# Substitutions in a nanobody against a YgiT-type zinc finger protein

The target is a YgiT-type zinc finger protein from Bacillaceae, or possibly one domain of it. The binder is a 126-residue nanobody.

Target sequence: MDSCPKCQGMLRIGKTFYTFDGNNTEESPIVAFINMPMLCLNAECENYAGEDQSKPRYIVETVKNQVN

Starting nanobody: DVQLVESGGGLVQAGGSLRLSCAASGFTIINYLMYWGRQAPGKGREWVSGIAGIVGVIAYASSVKGRFTISRDNAKNTLYLQMNNLKPEDTALYYCVKAERKNGVYSTDNDEDDYWGQGTQVTVSS

Backbone model:
């Protein structure tokens, strides 16, 4: 679990979403990724995500993992 | 022109099953991310499940994983959603959606310019 680069607080995972990359060819088939937005929930931090974690005003980092 | 026609919705008891269909015309579904979205009364739209590309890469929202199965019949250009073990919280208007690429990718958190069908109502009684 990563820490916020500004306040060192533990980051929380926000609302995940999927992306589908690739050109739909044999050389570049479509691949799917789960995307995990990492949020700072320290209200004193400039990177604070705000109170609505599903619609954050700032995302520290989005972690992306292939699911297929 | 693009058309998406959903069917198969209805009223069902909790624990029951329904199978939704989406007949697509004006394009070939294997060239795109096709997905099911839903909207419950008083709530925003929710992404449910998608299937993408020639290979047919599949993803599910965590709330439906293990209960719903997306599939397609490419010869009929038709998308399906098999819904098992239905719960009252699954009650919603279900939409078939043709996704559009944005910045070179399909993304489930950005549905701008996606094509939505008319929807089919699913009601799960407790």
């Amino acid at each position: 679990m990563d820490s916020c680069p500004k306040c060192q607080g533990m980051l929380r995972i926000g609302k995940t979403f999927y992306t589908f990359d690739g050109n739909n060819t044999e050389e570049s088939p479509i691949v799917a990724f789960i995307n995990m937005p990492m949020l700072c929930l320290n209200a004193e931090c400039e990177n604070y995500a705000g109170e609505d974690q599903s619609k954050p005003r700032y995302i520290v980092e989005t972690v992306k993992n292939q699911v297929n | 022109d693009v058309q998406l026609v959903e069917s198969g919705g209805g009223l069902v008891q909790a624990g029951g099953s329904l199978r939704l269909s989406c007949a697509a015309s004006g394009f070939t579904i294997i060239n795109y991310l096709m997905y099911w979205g839903r909207q419950a009364p008083g709530k925003g739209r929710e992404w449910v499940s998608g299937i993408a590309g020639i290979v047919g890469v599949i993803a599910y929202a965590s709330s439906v994983k293990g209960r719903f199965t997306i599939s397609r019949d490419n010869a009929k250009n038709t998308l399906y959603l098999q819904m098992n073990n239905l719960k009252p919280e699954d009650t919603a208007l279900y939409y078939c959606v043709k996704a559009e690429r944005k910045n070179g990718v399909y993304s489930t958190d950005n549905d701008e310019d996606d094509y939505w069908g008319q929807g089919t109502q699913v009601t799960v009684s407790s």

The site centres on the target strand from Phe17 to Asp21, together with the following loop and nearby residues such as Ile30, Ala32 and Asn68. Numbering runs sequentially along each chain, without an antibody scheme.

All structures here are predicted, and each binding outcome comes from scoring a modelled interface, not from measurement. Each trial makes one substitution in the baseline, the best design so far.

## Trial 1: Y106R

Tyr106, in the nanobody's CDR3, rests against target Phe20, and their backbones are hydrogen bonded. With arginine here, predicted binding is reduced. The variant has no reliable modelled pose, but a flexible, charged side chain is probably a poor substitute for a ring beside phenylalanine.

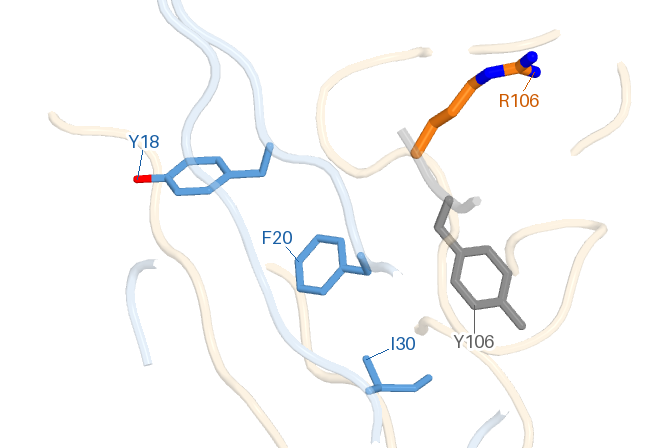
Y106R overlaid on the baseline pose near target Tyr18, Phe20 and Ile30, with the old side chain gray, the new one orange and target residues blue. The close-ups each come from a single predicted structure, whose polar contacts are dashed; only those that persist from model to model count as bonds in the text.

## Trial 2: A52L

Leucine replaces CDR2's Ala52, whose methyl group lies against target Phe20 and Ile30. The variant is a poorer predicted binder, and its placement on the target is uncertain. Leucine is also nonpolar, so the likely problem is its size.

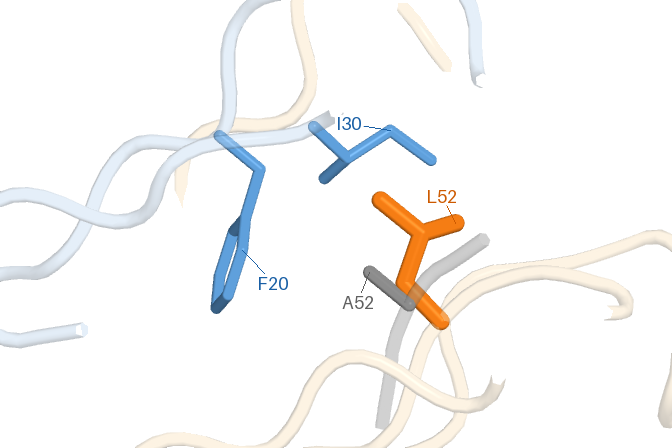
A52L beside target Phe20 and Ile30.

## Trial 3: A52W

The same alanine, next to target Phe20 and Ile30, now becomes tryptophan. This design is expected to be a weaker binder, and no dependable pose emerges. Together with leucine, it suggests there is little spare room at position 52.

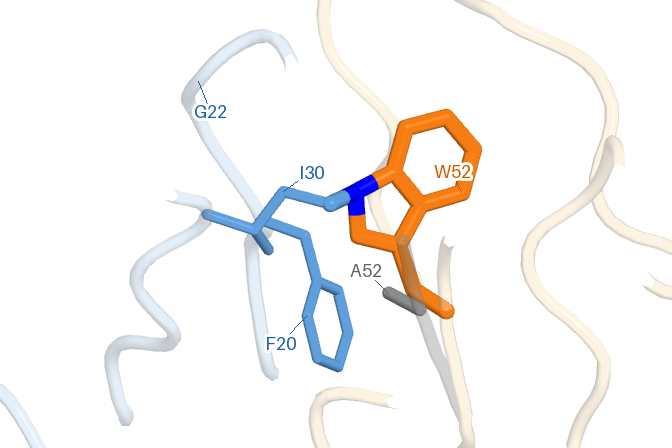
A52W with target Phe20, Gly22 and Ile30.

## Trial 4: Y106L

Leucine takes the place of nanobody Tyr106, a partner of target Phe20. Predicted binding is reduced, and the new contacts cannot be assigned with confidence. Both leucine and arginine can make backbone hydrogen bonds, so the missing feature may be tyrosine's aromatic side chain.

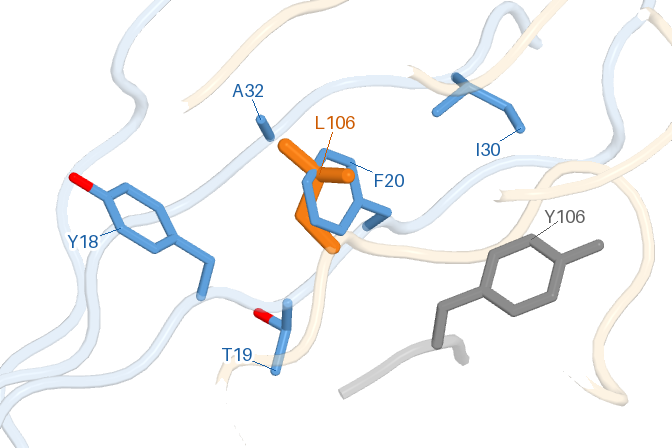
Y106L overlaid on the baseline pose, with target Tyr18, Thr19, Phe20, Ile30 and Ala32.

## Trial 5: A59W

Ala59 in CDR2 touches target Tyr18. Changing it to tryptophan gives a poorer predicted binder with no well-defined pose. The broad, rigid ring may be hard to fit beside Tyr18.

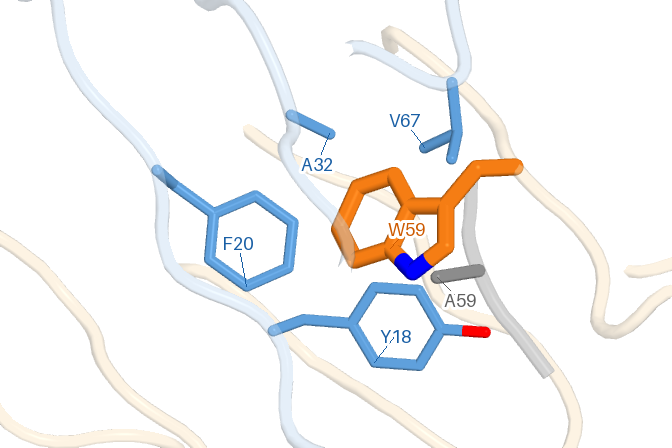
A59W among target Tyr18, Phe20, Ala32 and Val67.

## Trial 6: A59K

Nanobody Ala59, in contact with target Tyr18, now becomes lysine. Predicted binding is greatly improved, and A59K enters the baseline.

Lys59 keeps the Tyr18 contact, reaches target Phe20, Ala32 and Val67, and hydrogen bonds to the Val67 backbone. Nearby, nanobody Val57 trades its contact with Ala32 for one with Phe20, and nanobody Tyr60 loses its backbone hydrogen bond to Tyr18.

Lysine is a slender hydrocarbon chain with a charged tip. The chain can probably follow this nonpolar surface where tryptophan cannot, delivering the amine to a backbone oxygen.

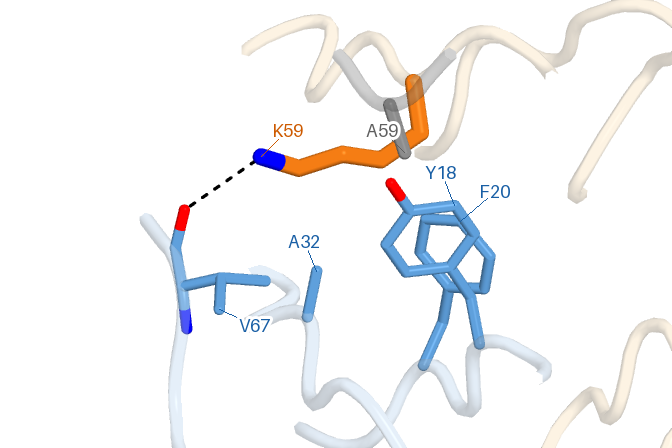
A59K among target Tyr18, Phe20, Ala32 and Val67.

## Trial 7: L33M

Methionine replaces CDR1's Leu33, which leans on target Phe20. The result is expected to be a much weaker binder than the new baseline, and it cannot be placed reliably. Although the two residues are similar in size, leucine's branched, less flexible shape may fit the ring better.

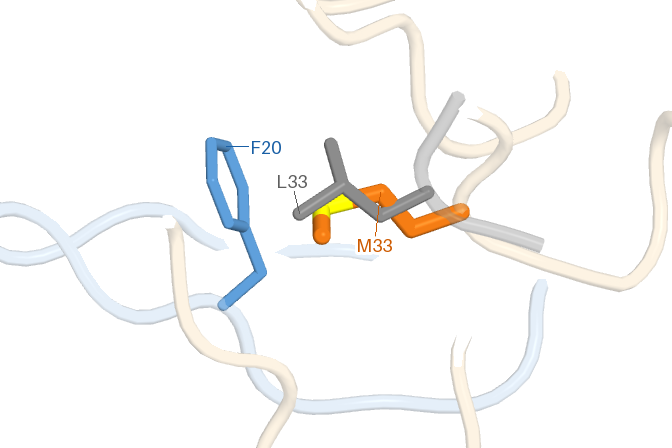
L33M next to target Phe20.

## Trial 8: D109I

Asp109 in CDR3 lies against target Phe17. With isoleucine in its place, predicted binding is sharply reduced and the pose becomes uncertain. The original contact does not explain this, since a nonpolar residue would seem to suit phenylalanine. Aspartate may instead help shape CDR3.

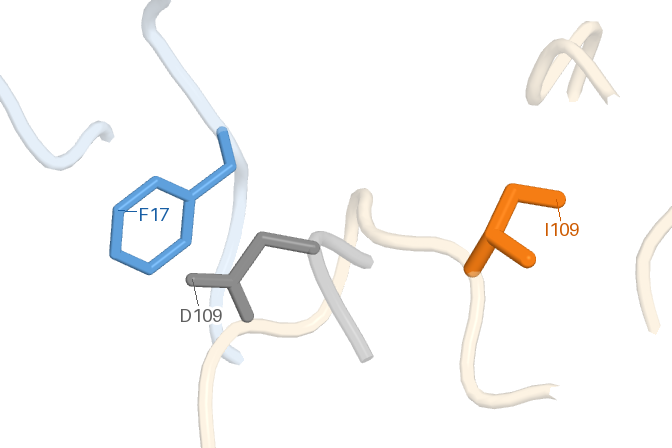
D109I overlaid on the baseline pose beside target Phe17.

## Trial 9: V57Q

CDR2's Val57, which touches target Phe20, Ile30 and Asn68, becomes glutamine. This is a far poorer predicted binder, without a trustworthy pose. A longer, polar side chain probably matches Phe20 and Ile30 less well than compact valine does.

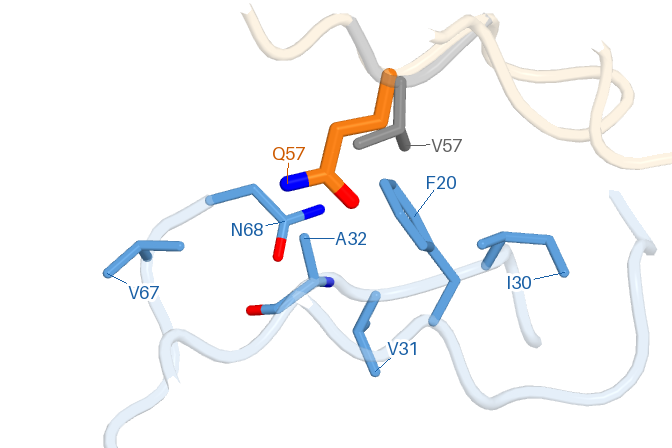
V57Q overlaid on the baseline pose, with target Phe20, Ile30, Val31, Ala32, Val67 and Asn68.

## Trial 10: I54P

Proline replaces CDR2's Ile54, which contacts target Asn24 and hydrogen bonds to it through the nanobody backbone. Predicted binding is greatly reduced, leaving the arrangement of the complex in doubt. Proline lacks a backbone NH and restricts the chain, so it could remove that bond or bend the loop.

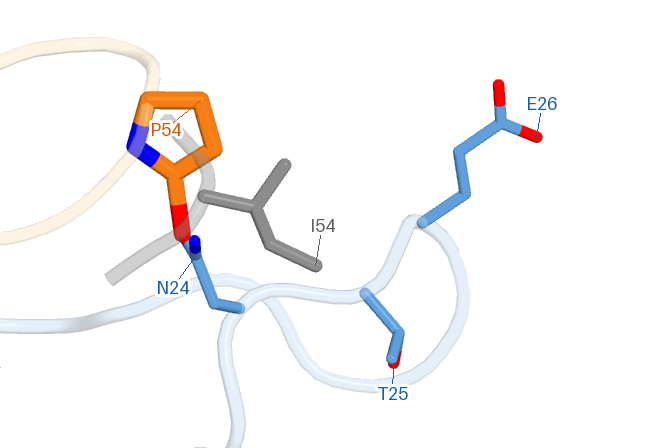
I54P near target Asn24, Thr25 and Glu26.

## Trial 11: V57H

Histidine goes in where nanobody Val57 meets target Phe20, Ile30 and Asn68. The variant is expected to be a much weaker binder, and its contacts are unresolved. Like glutamine, histidine adds bulk and polarity, either of which could disturb this patch.

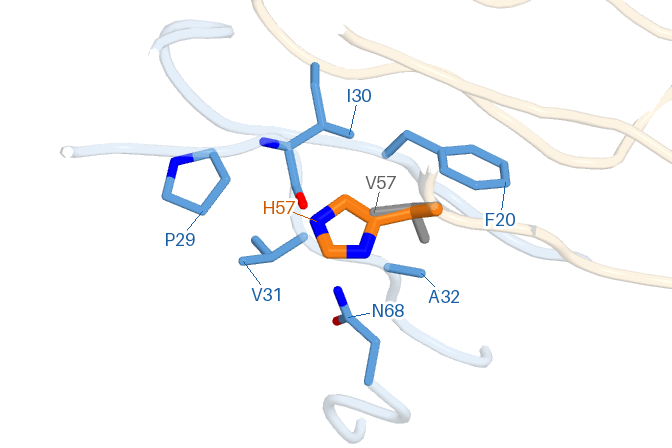
V57H overlaid on the baseline pose, with target Phe20, Pro29, Ile30, Val31, Ala32 and Asn68.

## Trial 12: V57E

Nanobody Val57, still against target Phe20, Ile30 and Asn68, changes to glutamate. A far poorer predicted binder results, again with no convincing pose. Burying a charge is costly, but glutamine and histidine also fare badly, so the common cause is more likely the loss of a small, nonpolar side chain.

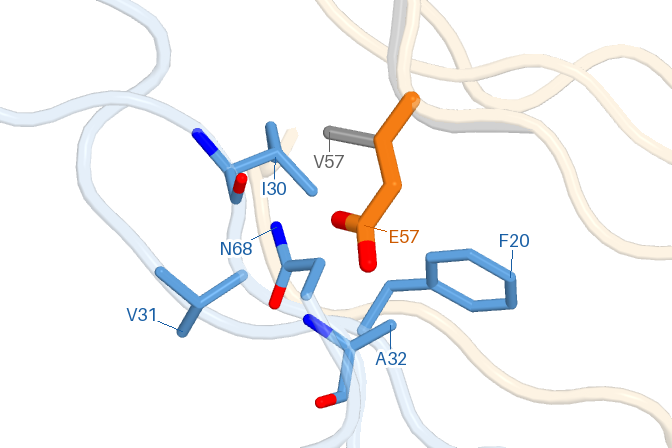
V57E overlaid on the baseline pose, with target Phe20, Ile30, Val31, Ala32 and Asn68.

## Trial 13: T108I

Thr108 in CDR3 sits against target Tyr18 and hydrogen bonds to its backbone through both main chain and side chain. Isoleucine here leaves predicted binding much reduced, with no reliable placement. It is larger and has no hydroxyl, so it loses the side-chain bond and may crowd the backbone pairing.

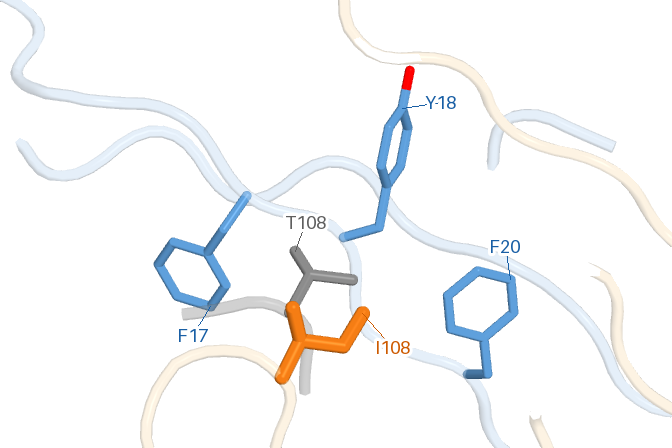
T108I overlaid on the baseline pose, with target Phe17, Tyr18 and Phe20.

## Trial 14: G53P

Gly53 in CDR2, which only grazes target Asn24 and Ile30, becomes proline. The design is expected to be a far weaker binder, and its pose is unclear. With so little direct contact to lose, the likely cause is that the loop needs a shape or closeness that proline disallows.

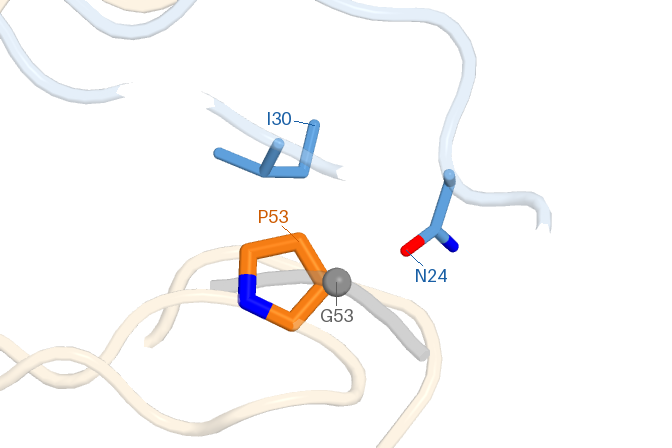
G53P near target Asn24 and Ile30.

## Trial 15: V55N

Asparagine replaces CDR2's Val55, which just brushes target Pro29. Predicted binding is improved, and V55N joins A59K in the baseline. Asn55 makes the same marginal contact, so the interface offers no clear explanation. A polar residue may suit this edge position, or asparagine may favor the loop's turn.

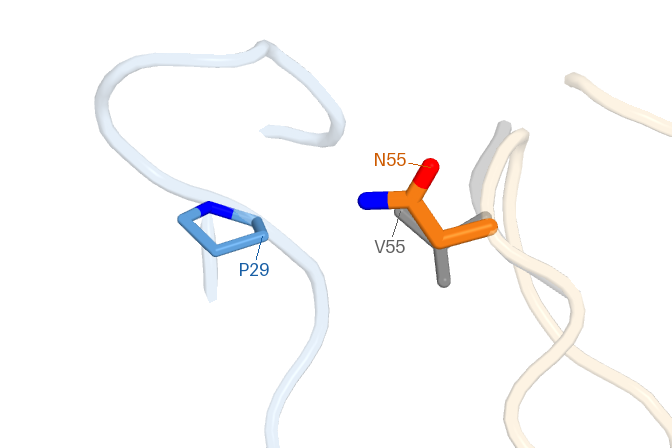
V55N beside target Pro29.

## Trial 16: I30S

The nanobody's own Ile30, in CDR1, hydrogen bonds through its backbone to target Asn24. With serine here, predicted binding is essentially unchanged, and the baseline keeps isoleucine. Ser30 makes the same bond, which probably explains why the side chain matters little.

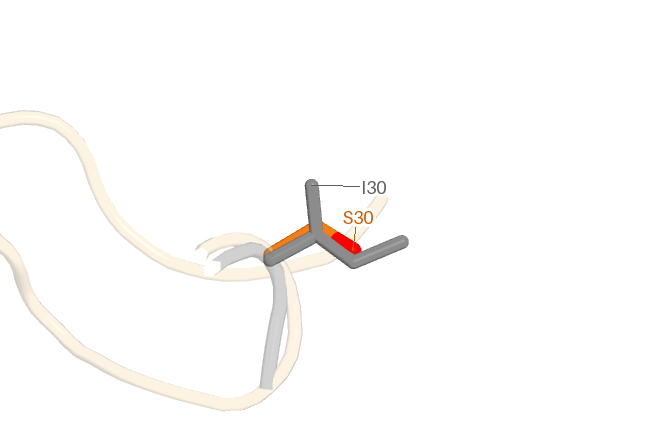
I30S in the nanobody, with no target residue close enough to be drawn.

## The best design: A59K with V55N

The best design overall carries A59K and V55N. It is expected to be a much stronger binder than the starting nanobody, and its interface is predicted with confidence.

Final nanobody: DVQLVESGGGLVQAGGSLRLSCAASGFTIINYLMYWGRQAPGKGREWVSGIAGINGVIKYASSVKGRFTISRDNAKNTLYLQMNNLKPEDTALYYCVKAERKNGVYSTDNDEDDYWGQGTQVTVSS

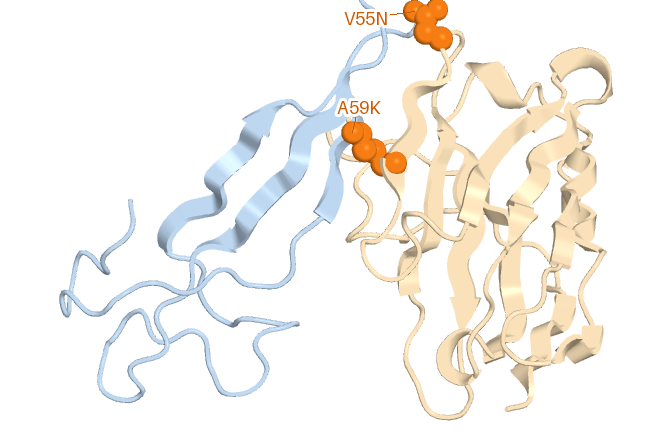
The whole final complex, with the target pale blue, the nanobody pale orange and the A59K and V55N side chains as orange spheres.

## What this target wants from a binder

The predictions favor a binder that pairs with the target strand and surrounds Phe20. Nanobody Tyr106 and Thr108 provide the backbone pairing, with an aromatic ring apparently preferred at 106 and a small hydroxyl side chain at 108. Around target Phe20, the favored nanobody residues are branched Leu33, small Ala52 and compact, nonpolar Val57. The largest predicted gain comes from Lys59, which spans target Tyr18, Phe20 and Ala32 and bonds to the Val67 backbone.

At the margins, the predictions favor keeping nanobody Asp109 and using asparagine at 55, while position 30 accepts isoleucine or serine. They argue against extra bulk at 52, tryptophan at 59, larger polar or charged residues at 57, and proline at 53 or 54.